Researcher: The target is a chemotaxis protein from Sphingomonadales.

Target sequence: MSDYAPEDAALLCAVGRLVCAWTMLEQSLEAKVAMMREAMGDVRTVGARTRPGMTKLMTELRTMVSMRDRRNAGALMEIADIERDMQRIDRFRSLIIGGFQQPAPGGFTCRDARNNQTHVSLEQLEAEIASLERVAQRLLAV

Starting minibinder: MKKERKEYRRILKRLEKNADRMSEKEILKLFFRLFFLASKIDPKKNSLLDAIAKAAYGVAEKGDRKTVRESVEKIRKA

Backbone model:
Amino acid sequence: MSDYAPEDAALLCAVGRLVCAWTMLEQSLEAKVAMMREAMGDVRTVGARTRPGMTKLMTELRTMVSMRDRRNAGALMEIADIERDMQRIDRFRSLIIGGFQQPAPGGFTCRDARNNQTHVSLEQLEAEIASLERVAQRLLAV
Amino acid sequence: MKKERKEYRRILKRLEKNADRMSEKEILKLFFRLFFLASKIDPKKNSLLDAIAKAAYGVAEKGDRKTVRESVEKIRKA
């Protein structure tokens, strides 16, 4: 095995891609909520001391969708599905960023909140990035 | 942790000052080492780990040495 492991760079770049995709999702959600508030005549701007969290933004979105589309059960089901997927991906992201230990064949090892060691493969990481990108597209169509 | 912090600072300075003289491969290896060191020095500081991972992705995507200096700035502020 050489002194250089190209897989290490690919792994870190994939982690970076996940982080960037998450940031884009947050921005999309903020923009969507702002756009819907304007469309519903609510022009009050939140002069927040802190940025609203993703959970609060999803709650606002769900409320506005229920008011806009109250006879459309599919719209509310879509919001619930998006939120479920976001929560799962957020737990995965937290495992990687908060639990990273070291490279391992085909991926890296992480420790979860219970201090159990687990292996995250590059394939698994790429699958979660794709899922996150799909969630972001679904959110735009709400 | 004294040695790890010293190596961390040395790598940051090297990236900031010498990226123009390094291959992309060398830069990414240093970002990986930086990520590993940060995860040991301050494992709870997710903003720092995020910034380092984003920096590596940015270099791999764009290949622009100017991006390295900007990324080091963001890492220092994270």

Modeller: Every structure and every effect on binding here comes from computation, not experiment.

Researcher: In the first trial, binder Leu49, which rests on target Ile97, becomes Ile. Does that reduce the hold?

Modeller: Yes, the predicted hold is greatly reduced, so the starting design remains the incumbent. No reliable bound arrangement emerges, leaving no contacts to explain why.

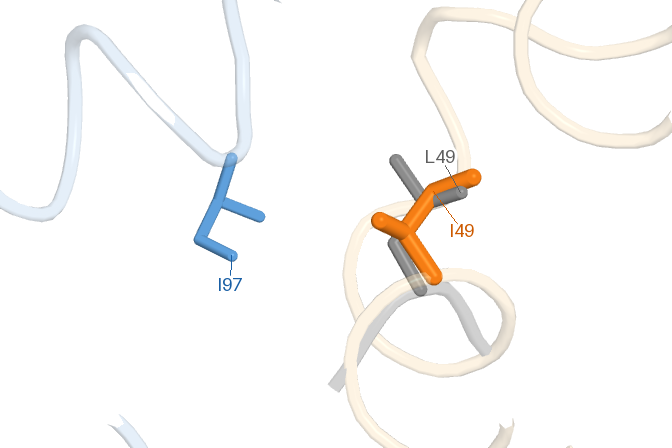
Leu49 to Ile beside target Ile97, with the old side chain gray, the new one orange and the target blue. Here and below, any dashes link polar atoms that lie close in one sampled model; a bond that most other predictions lack is treated as absent in the text.

Researcher: Binder Phe36 only grazes target Phe100, Gln101 and Gln102. Sort Phe36 to Val: stronger, weaker or unchanged?

Modeller: Stronger, by prediction, and it becomes the incumbent. Val36 nestles against target Phe100 and Pro103. A compact hydrophobic group seems to fit where the ring made little contact.

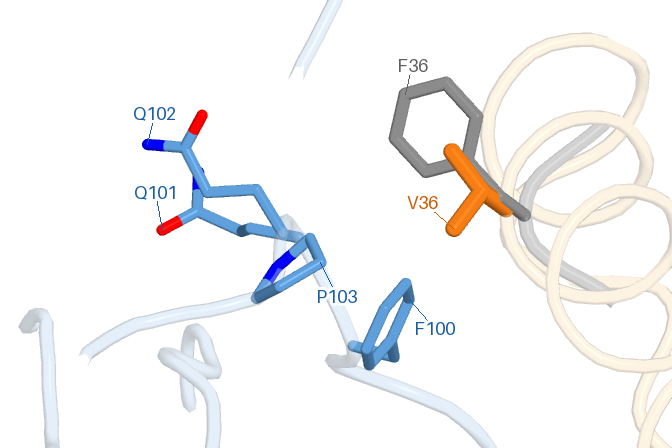
Phe36 to Val, with target Phe100, Gln101, Gln102 and Pro103.

Researcher: Binder Phe32 touches target Tyr4, Asp8, Leu12 and Pro103. Would Phe32 to Trp mature affinity?

Modeller: No, predicted affinity stays about flat, and Phe stays. Trp keeps those partners and hydrogen-bonds to target Asp8, but a bond to a charged group may only replace one made with water.

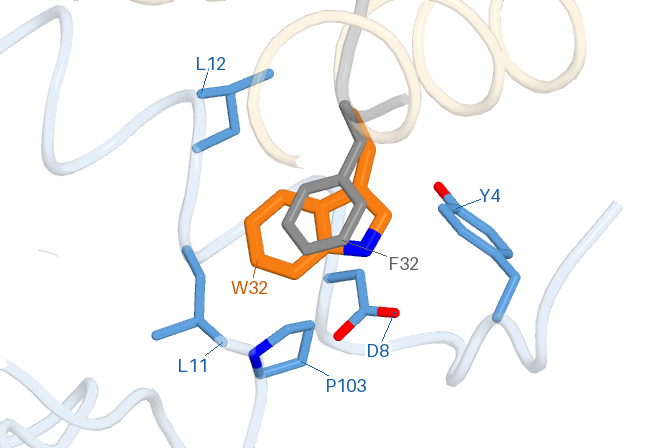
Phe32 to Trp, with target Tyr4, Asp8, Leu12 and Pro103.

Researcher: Binder Val36 meets target Phe100 and Pro103, and binder Asp50 meets target Val19. With both swapped to Leu, would the design lose grip?

Modeller: Yes, its modelled grip loosens sharply, with no dependable placement on the target. Leu36 may crowd a spot that suits Val, but neither swap can be singled out. Both are dropped.

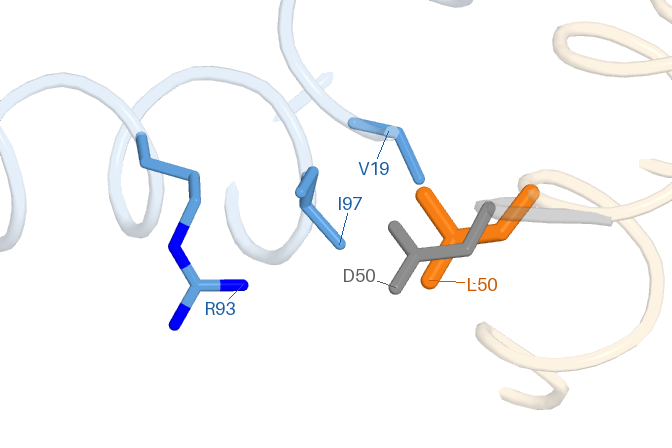
Asp50 to Leu, with target Val19, Arg93 and Ile97.

Researcher: Binder Asn46 touches target Ile97, and binder Lys54 lies along target Val19 and Cys20. How would binding shift with Asn46 to Met plus Lys54 to Tyr?

Modeller: It is predicted to weaken greatly, so the incumbent stands. Met46 keeps target Ile97, but Tyr54 retains only Cys20, and binder Ser39 leaves target Phe100. A rigid ring may follow this surface poorly, though either swap could be responsible.

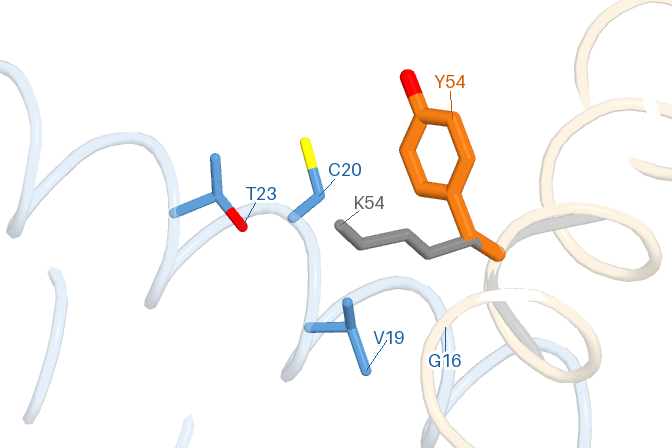
Lys54 to Tyr, with target Gly16, Val19, Cys20 and Thr23.

Researcher: Back to binder Phe32, against target Tyr4, Asp8, Leu12 and Pro103. Briefly: Phe32 to Val and binding?

Modeller: It improves predicted binding and is carried forward. Val32 trades target Pro103 for Ala9. Target Tyr4 loses binder Lys29 but gains binder Val36 and Arg33, the latter with a hydrogen bond. Removing the ring probably lets the binder's second helix settle around that tyrosine.

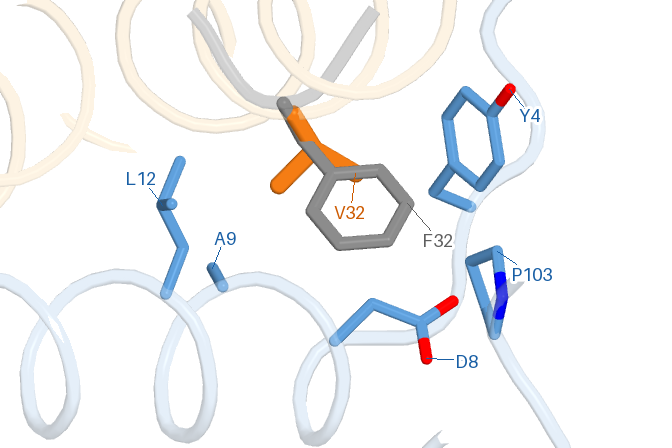
Phe32 to Val, with target Tyr4, Asp8, Ala9, Leu12 and Pro103.

Researcher: Binder Lys29 now just brushes target Tyr4, while binder Lys54 contacts target Val19 and Cys20. Does Lys29 to Gln with Lys54 to Arg reduce the hold?

Modeller: No, the predicted hold becomes firmer, and both join the incumbent. Gln29 lies against target Tyr4 and hydrogen-bonds to its backbone. Arg54 keeps the old contacts and hydrogen-bonds to target Thr23 and the Val19 backbone. Polar anchors at both ends of the site plausibly help, though the credit can't be divided.

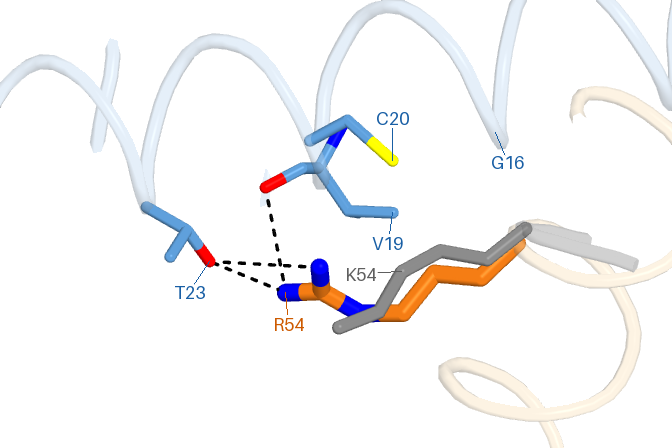
Lys54 to Arg, with target Gly16, Val19, Cys20 and Thr23.

Researcher: Binder Arg33 leans on target Tyr4 and hydrogen-bonds to it and Ser2. Sort Arg33 to Lys: stronger, weaker or unchanged?

Modeller: Essentially unchanged in the prediction, so Arg stays. Lys touches target Met1 and Tyr4 and forms a salt bridge with Asp3. Polar contacts with this terminal loop appear interchangeable.

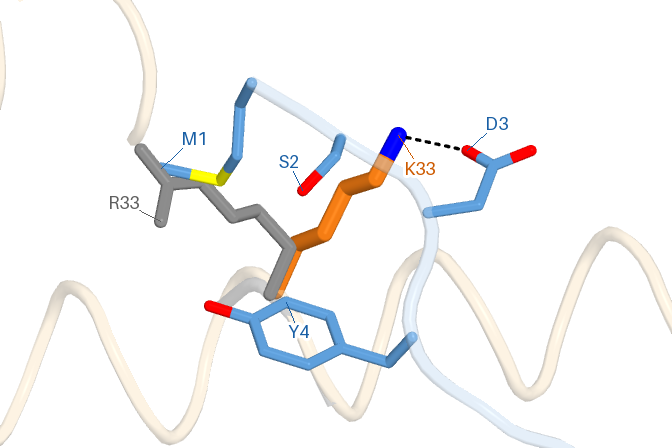
Arg33 to Lys, with target Met1, Ser2, Asp3 and Tyr4.

Researcher: Binder Phe31 hardly reaches target Leu12. Would Phe31 to Ile mature affinity?

Modeller: No, it erodes predicted affinity and is discarded. Ile31 is equally peripheral, yet binder Gln29 loses target Tyr4, and target Cys13 exchanges binder Leu28 for Ala56. The ring may support the binder's own packing, positioning its neighbours.

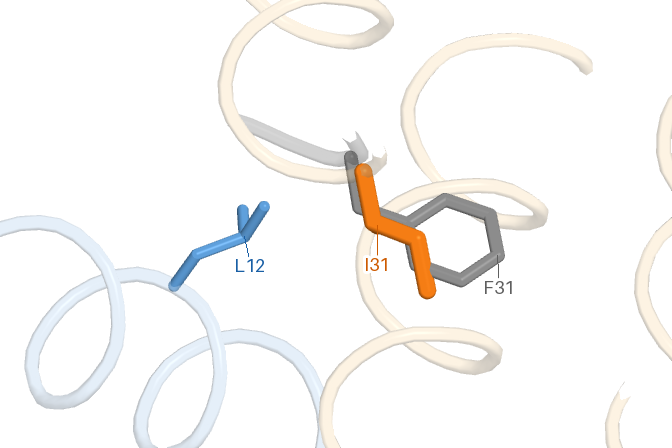
Phe31 to Ile, with target Leu12.

Researcher: Binder Asn46 sits against target Ile97. Would the Asn46 to Thr variant lose grip?

Modeller: No, its computed grip stays about the same, and Asn remains. Thr also touches target Ile97, so either small polar residue seems adequate.

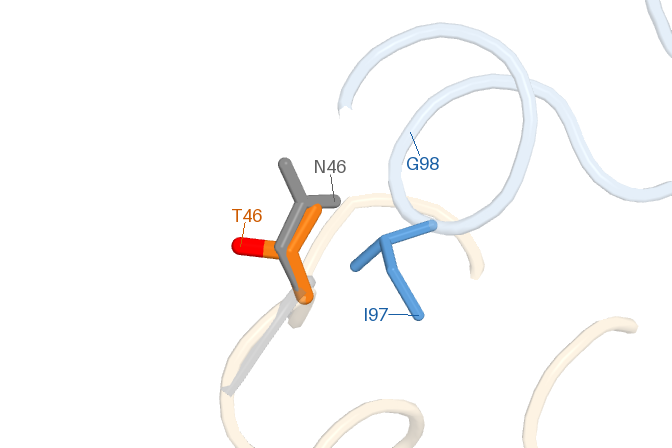
Asn46 to Thr, with target Ile97 and Gly98.

Researcher: Binder Phe31 skims target Leu12, and binder Leu49 contacts target Ile97. How would binding shift with Phe31 to Met plus Leu49 to Ile?

Modeller: It is expected to weaken, so neither is kept. Both positions keep their contacts, and binder Ser39 gains a hydrogen bond to the target Gln101 backbone. However, binder Leu28 loses target Cys13 and binder Gln29 loses target Tyr4. That echoes Ile31 and hints at the missing ring, although Ile49 may contribute.

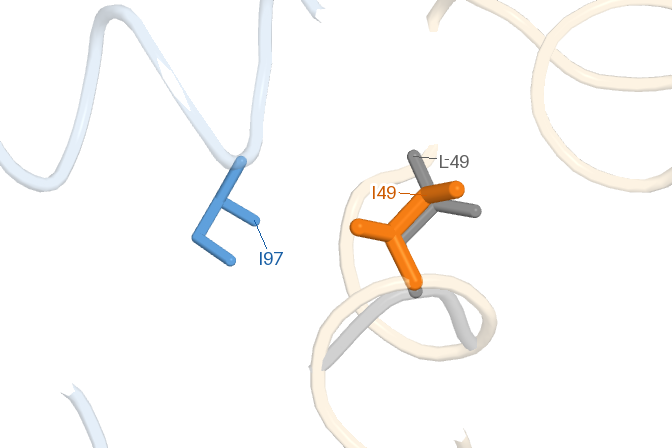
Leu49 to Ile, with target Ile97.

Researcher: Binder Arg33 still hydrogen-bonds to target Ser2 and Tyr4. Briefly: Arg33 to Ala and binding?

Modeller: No appreciable predicted effect, and the incumbent stands. Ala still touches target Tyr4 but cannot make those bonds, suggesting they add little.

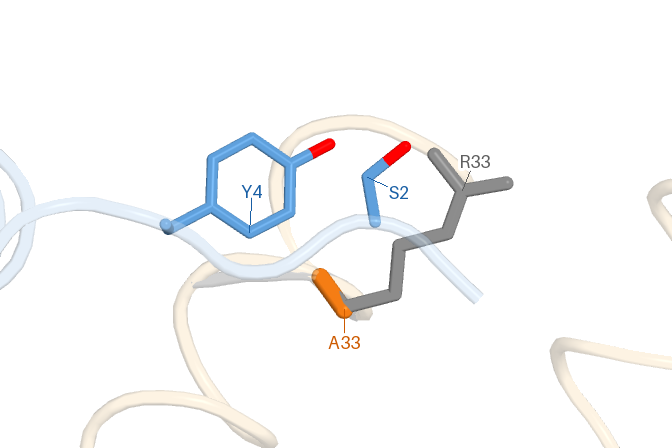
Arg33 to Ala, with target Ser2 and Tyr4.

Researcher: Binder Phe35 presses on target Leu12 and Phe100. Does Phe35 to Tyr reduce the hold?

Modeller: Yes, the modelled hold is severely reduced, so Phe stays. Tyr keeps both partners, but binder Gln29 stops packing against target Tyr4, and binder Ser39 leaves target Phe100. The added hydroxyl probably fits this hydrophobic patch badly and shifts the helix.

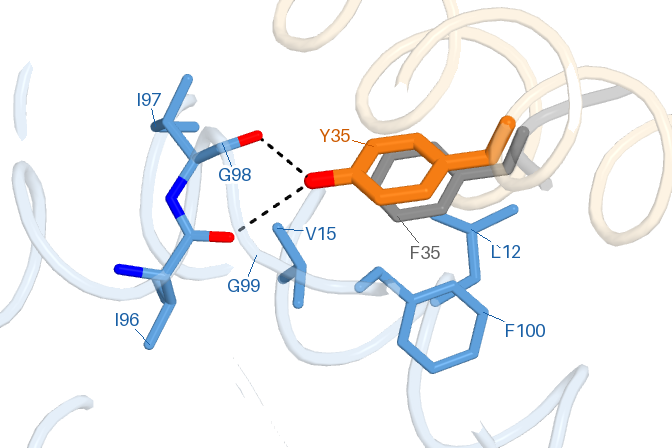
Phe35 to Tyr, with target Leu12, Val15, Ile97 and Phe100.

Researcher: Binder Arg33 engages target Ser2 and Tyr4, and binder Phe35 target Leu12 and Phe100. Sort swapping both to Ile: stronger, weaker or unchanged?

Modeller: Much weaker, by prediction, with no trustworthy bound structure, and both are dropped. Since position 33 tolerates Lys and Ala, losing the Phe35 ring is the likelier cause, though it isn't isolated.

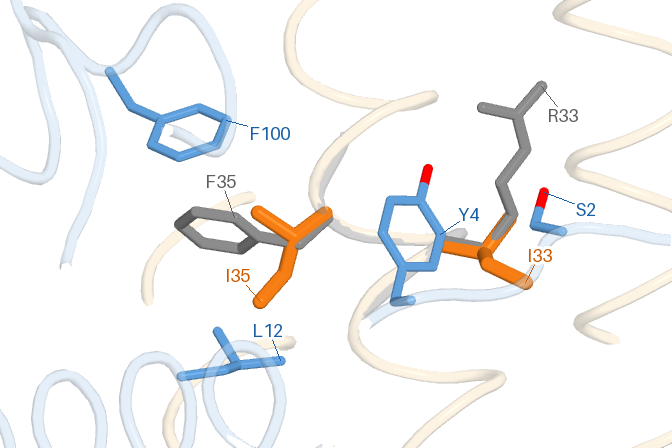
Arg33 to Ile and Phe35 to Ile, laid onto the incumbent's pose, with target Ser2, Tyr4, Leu12 and Phe100.

Researcher: Binder Arg54 spans target Val19 and Cys20, hydrogen-bonding to Thr23 and the Val19 backbone. Would Arg54 to Tyr mature affinity?

Modeller: No, predicted affinity falls, so Arg remains. Tyr touches only target Cys20, while binder Leu28 and Gln29 lose their packing on target Cys13 and Tyr4. The ring apparently can't reproduce Arg's flexible reach and hydrogen bonds.

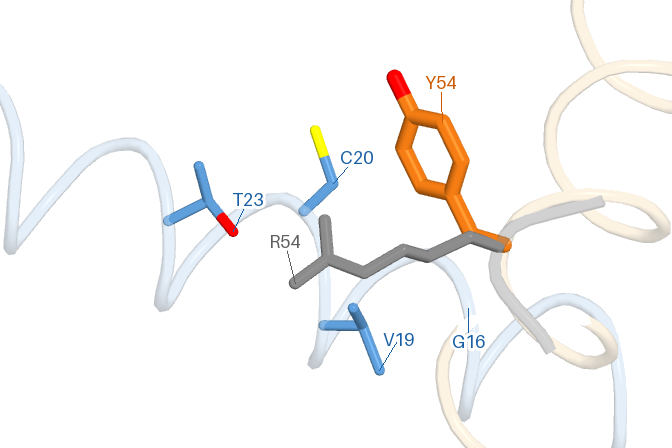
Arg54 to Tyr, with target Gly16, Val19, Cys20 and Thr23.

Researcher: Binder Val32 contacts target Tyr4, Asp8, Ala9 and Leu12, and binder Arg54 target Val19, Cys20 and Thr23. Would Val32 to His with Arg54 to Glu cost grip?

Modeller: Yes, the predicted grip loosens greatly, and the incumbent stands. His32 keeps only target Asp8 and Leu12, and Glu54 only Val19. Binder Gln29 and Arg33 also lose their hydrogen bonds to target Tyr4. A polar ring may disturb one end while Glu fails to anchor the other, but their shares are unknown.

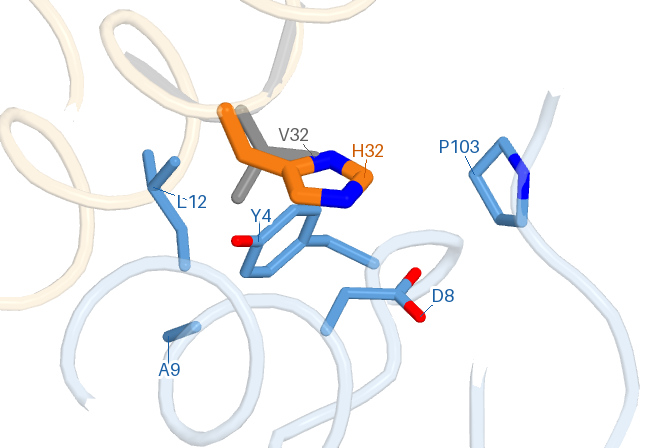
Val32 to His, with target Tyr4, Asp8, Ala9, Leu12 and Pro103.

Researcher: Binder Leu28 covers target Ala9 and Cys13. How would binding shift with Leu28 to Ala?

Modeller: It is predicted to hardly shift, and Leu stays. Ala28 only grazes target Ala9, and binder Ala60 loses target Cys13, so those contacts seem dispensable.

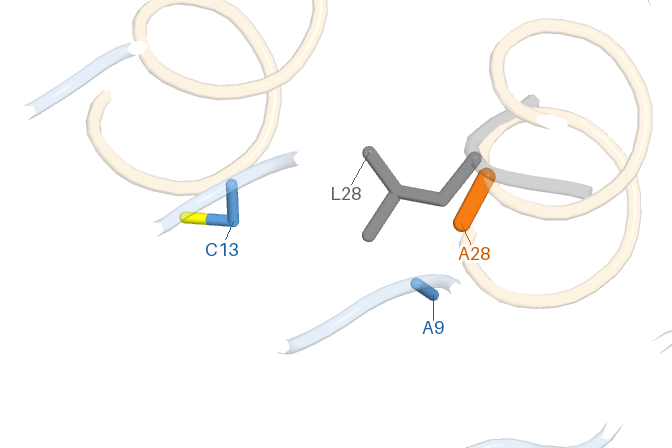
Leu28 to Ala, with target Ala9 and Cys13.

Researcher: Which design is best overall?

Modeller: The incumbent carrying Lys29 to Gln, Phe32 to Val, Phe36 to Val and Lys54 to Arg. It is predicted to bind far better than the start, with a confidently modelled interface.

Final sequence: MKKERKEYRRILKRLEKNADRMSEKEILQLFVRLFVLASKIDPKKNSLLDAIARAAYGVAEKGDRKTVRESVEKIRKA

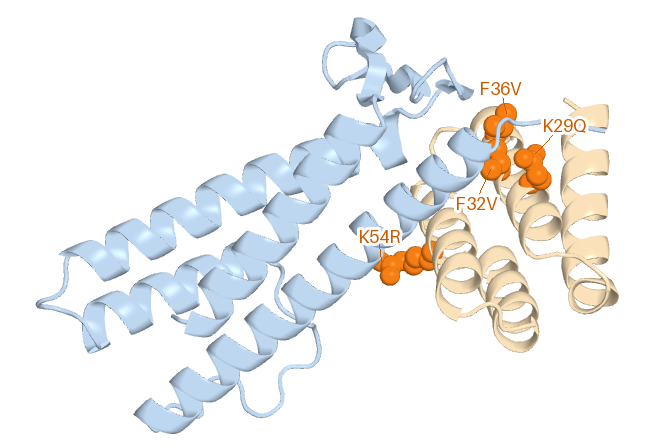
The final complex, with the target pale blue, the binder pale orange and side chains that differ from the start as orange spheres.

Researcher: What does this target want from a binder?

Modeller: The predictions favor a snug hydrophobic centre on the binder's second helix: Phe35 against target Leu12 and Phe100, flanked by compact valines at 32 and 36, which also reach target Tyr4. On the third helix, they favor Leu49 at target Ile97. Binder Tyr57 covers target Cys13, Gly16, Arg17 and Cys20, but no trial varies it.

At the ends of the site, they favor the pairing of binder Gln29, bonded to the target Tyr4 backbone, and binder Arg54, bonded to target Val19 and Thr23. Binder positions 28, 33 and 46 tolerate the smaller residues swapped in singly.

They argue against aromatic bulk at binder positions 32 and 36, Tyr at 35 or 54, and replacing Phe31, which seems to matter despite scarcely meeting the target.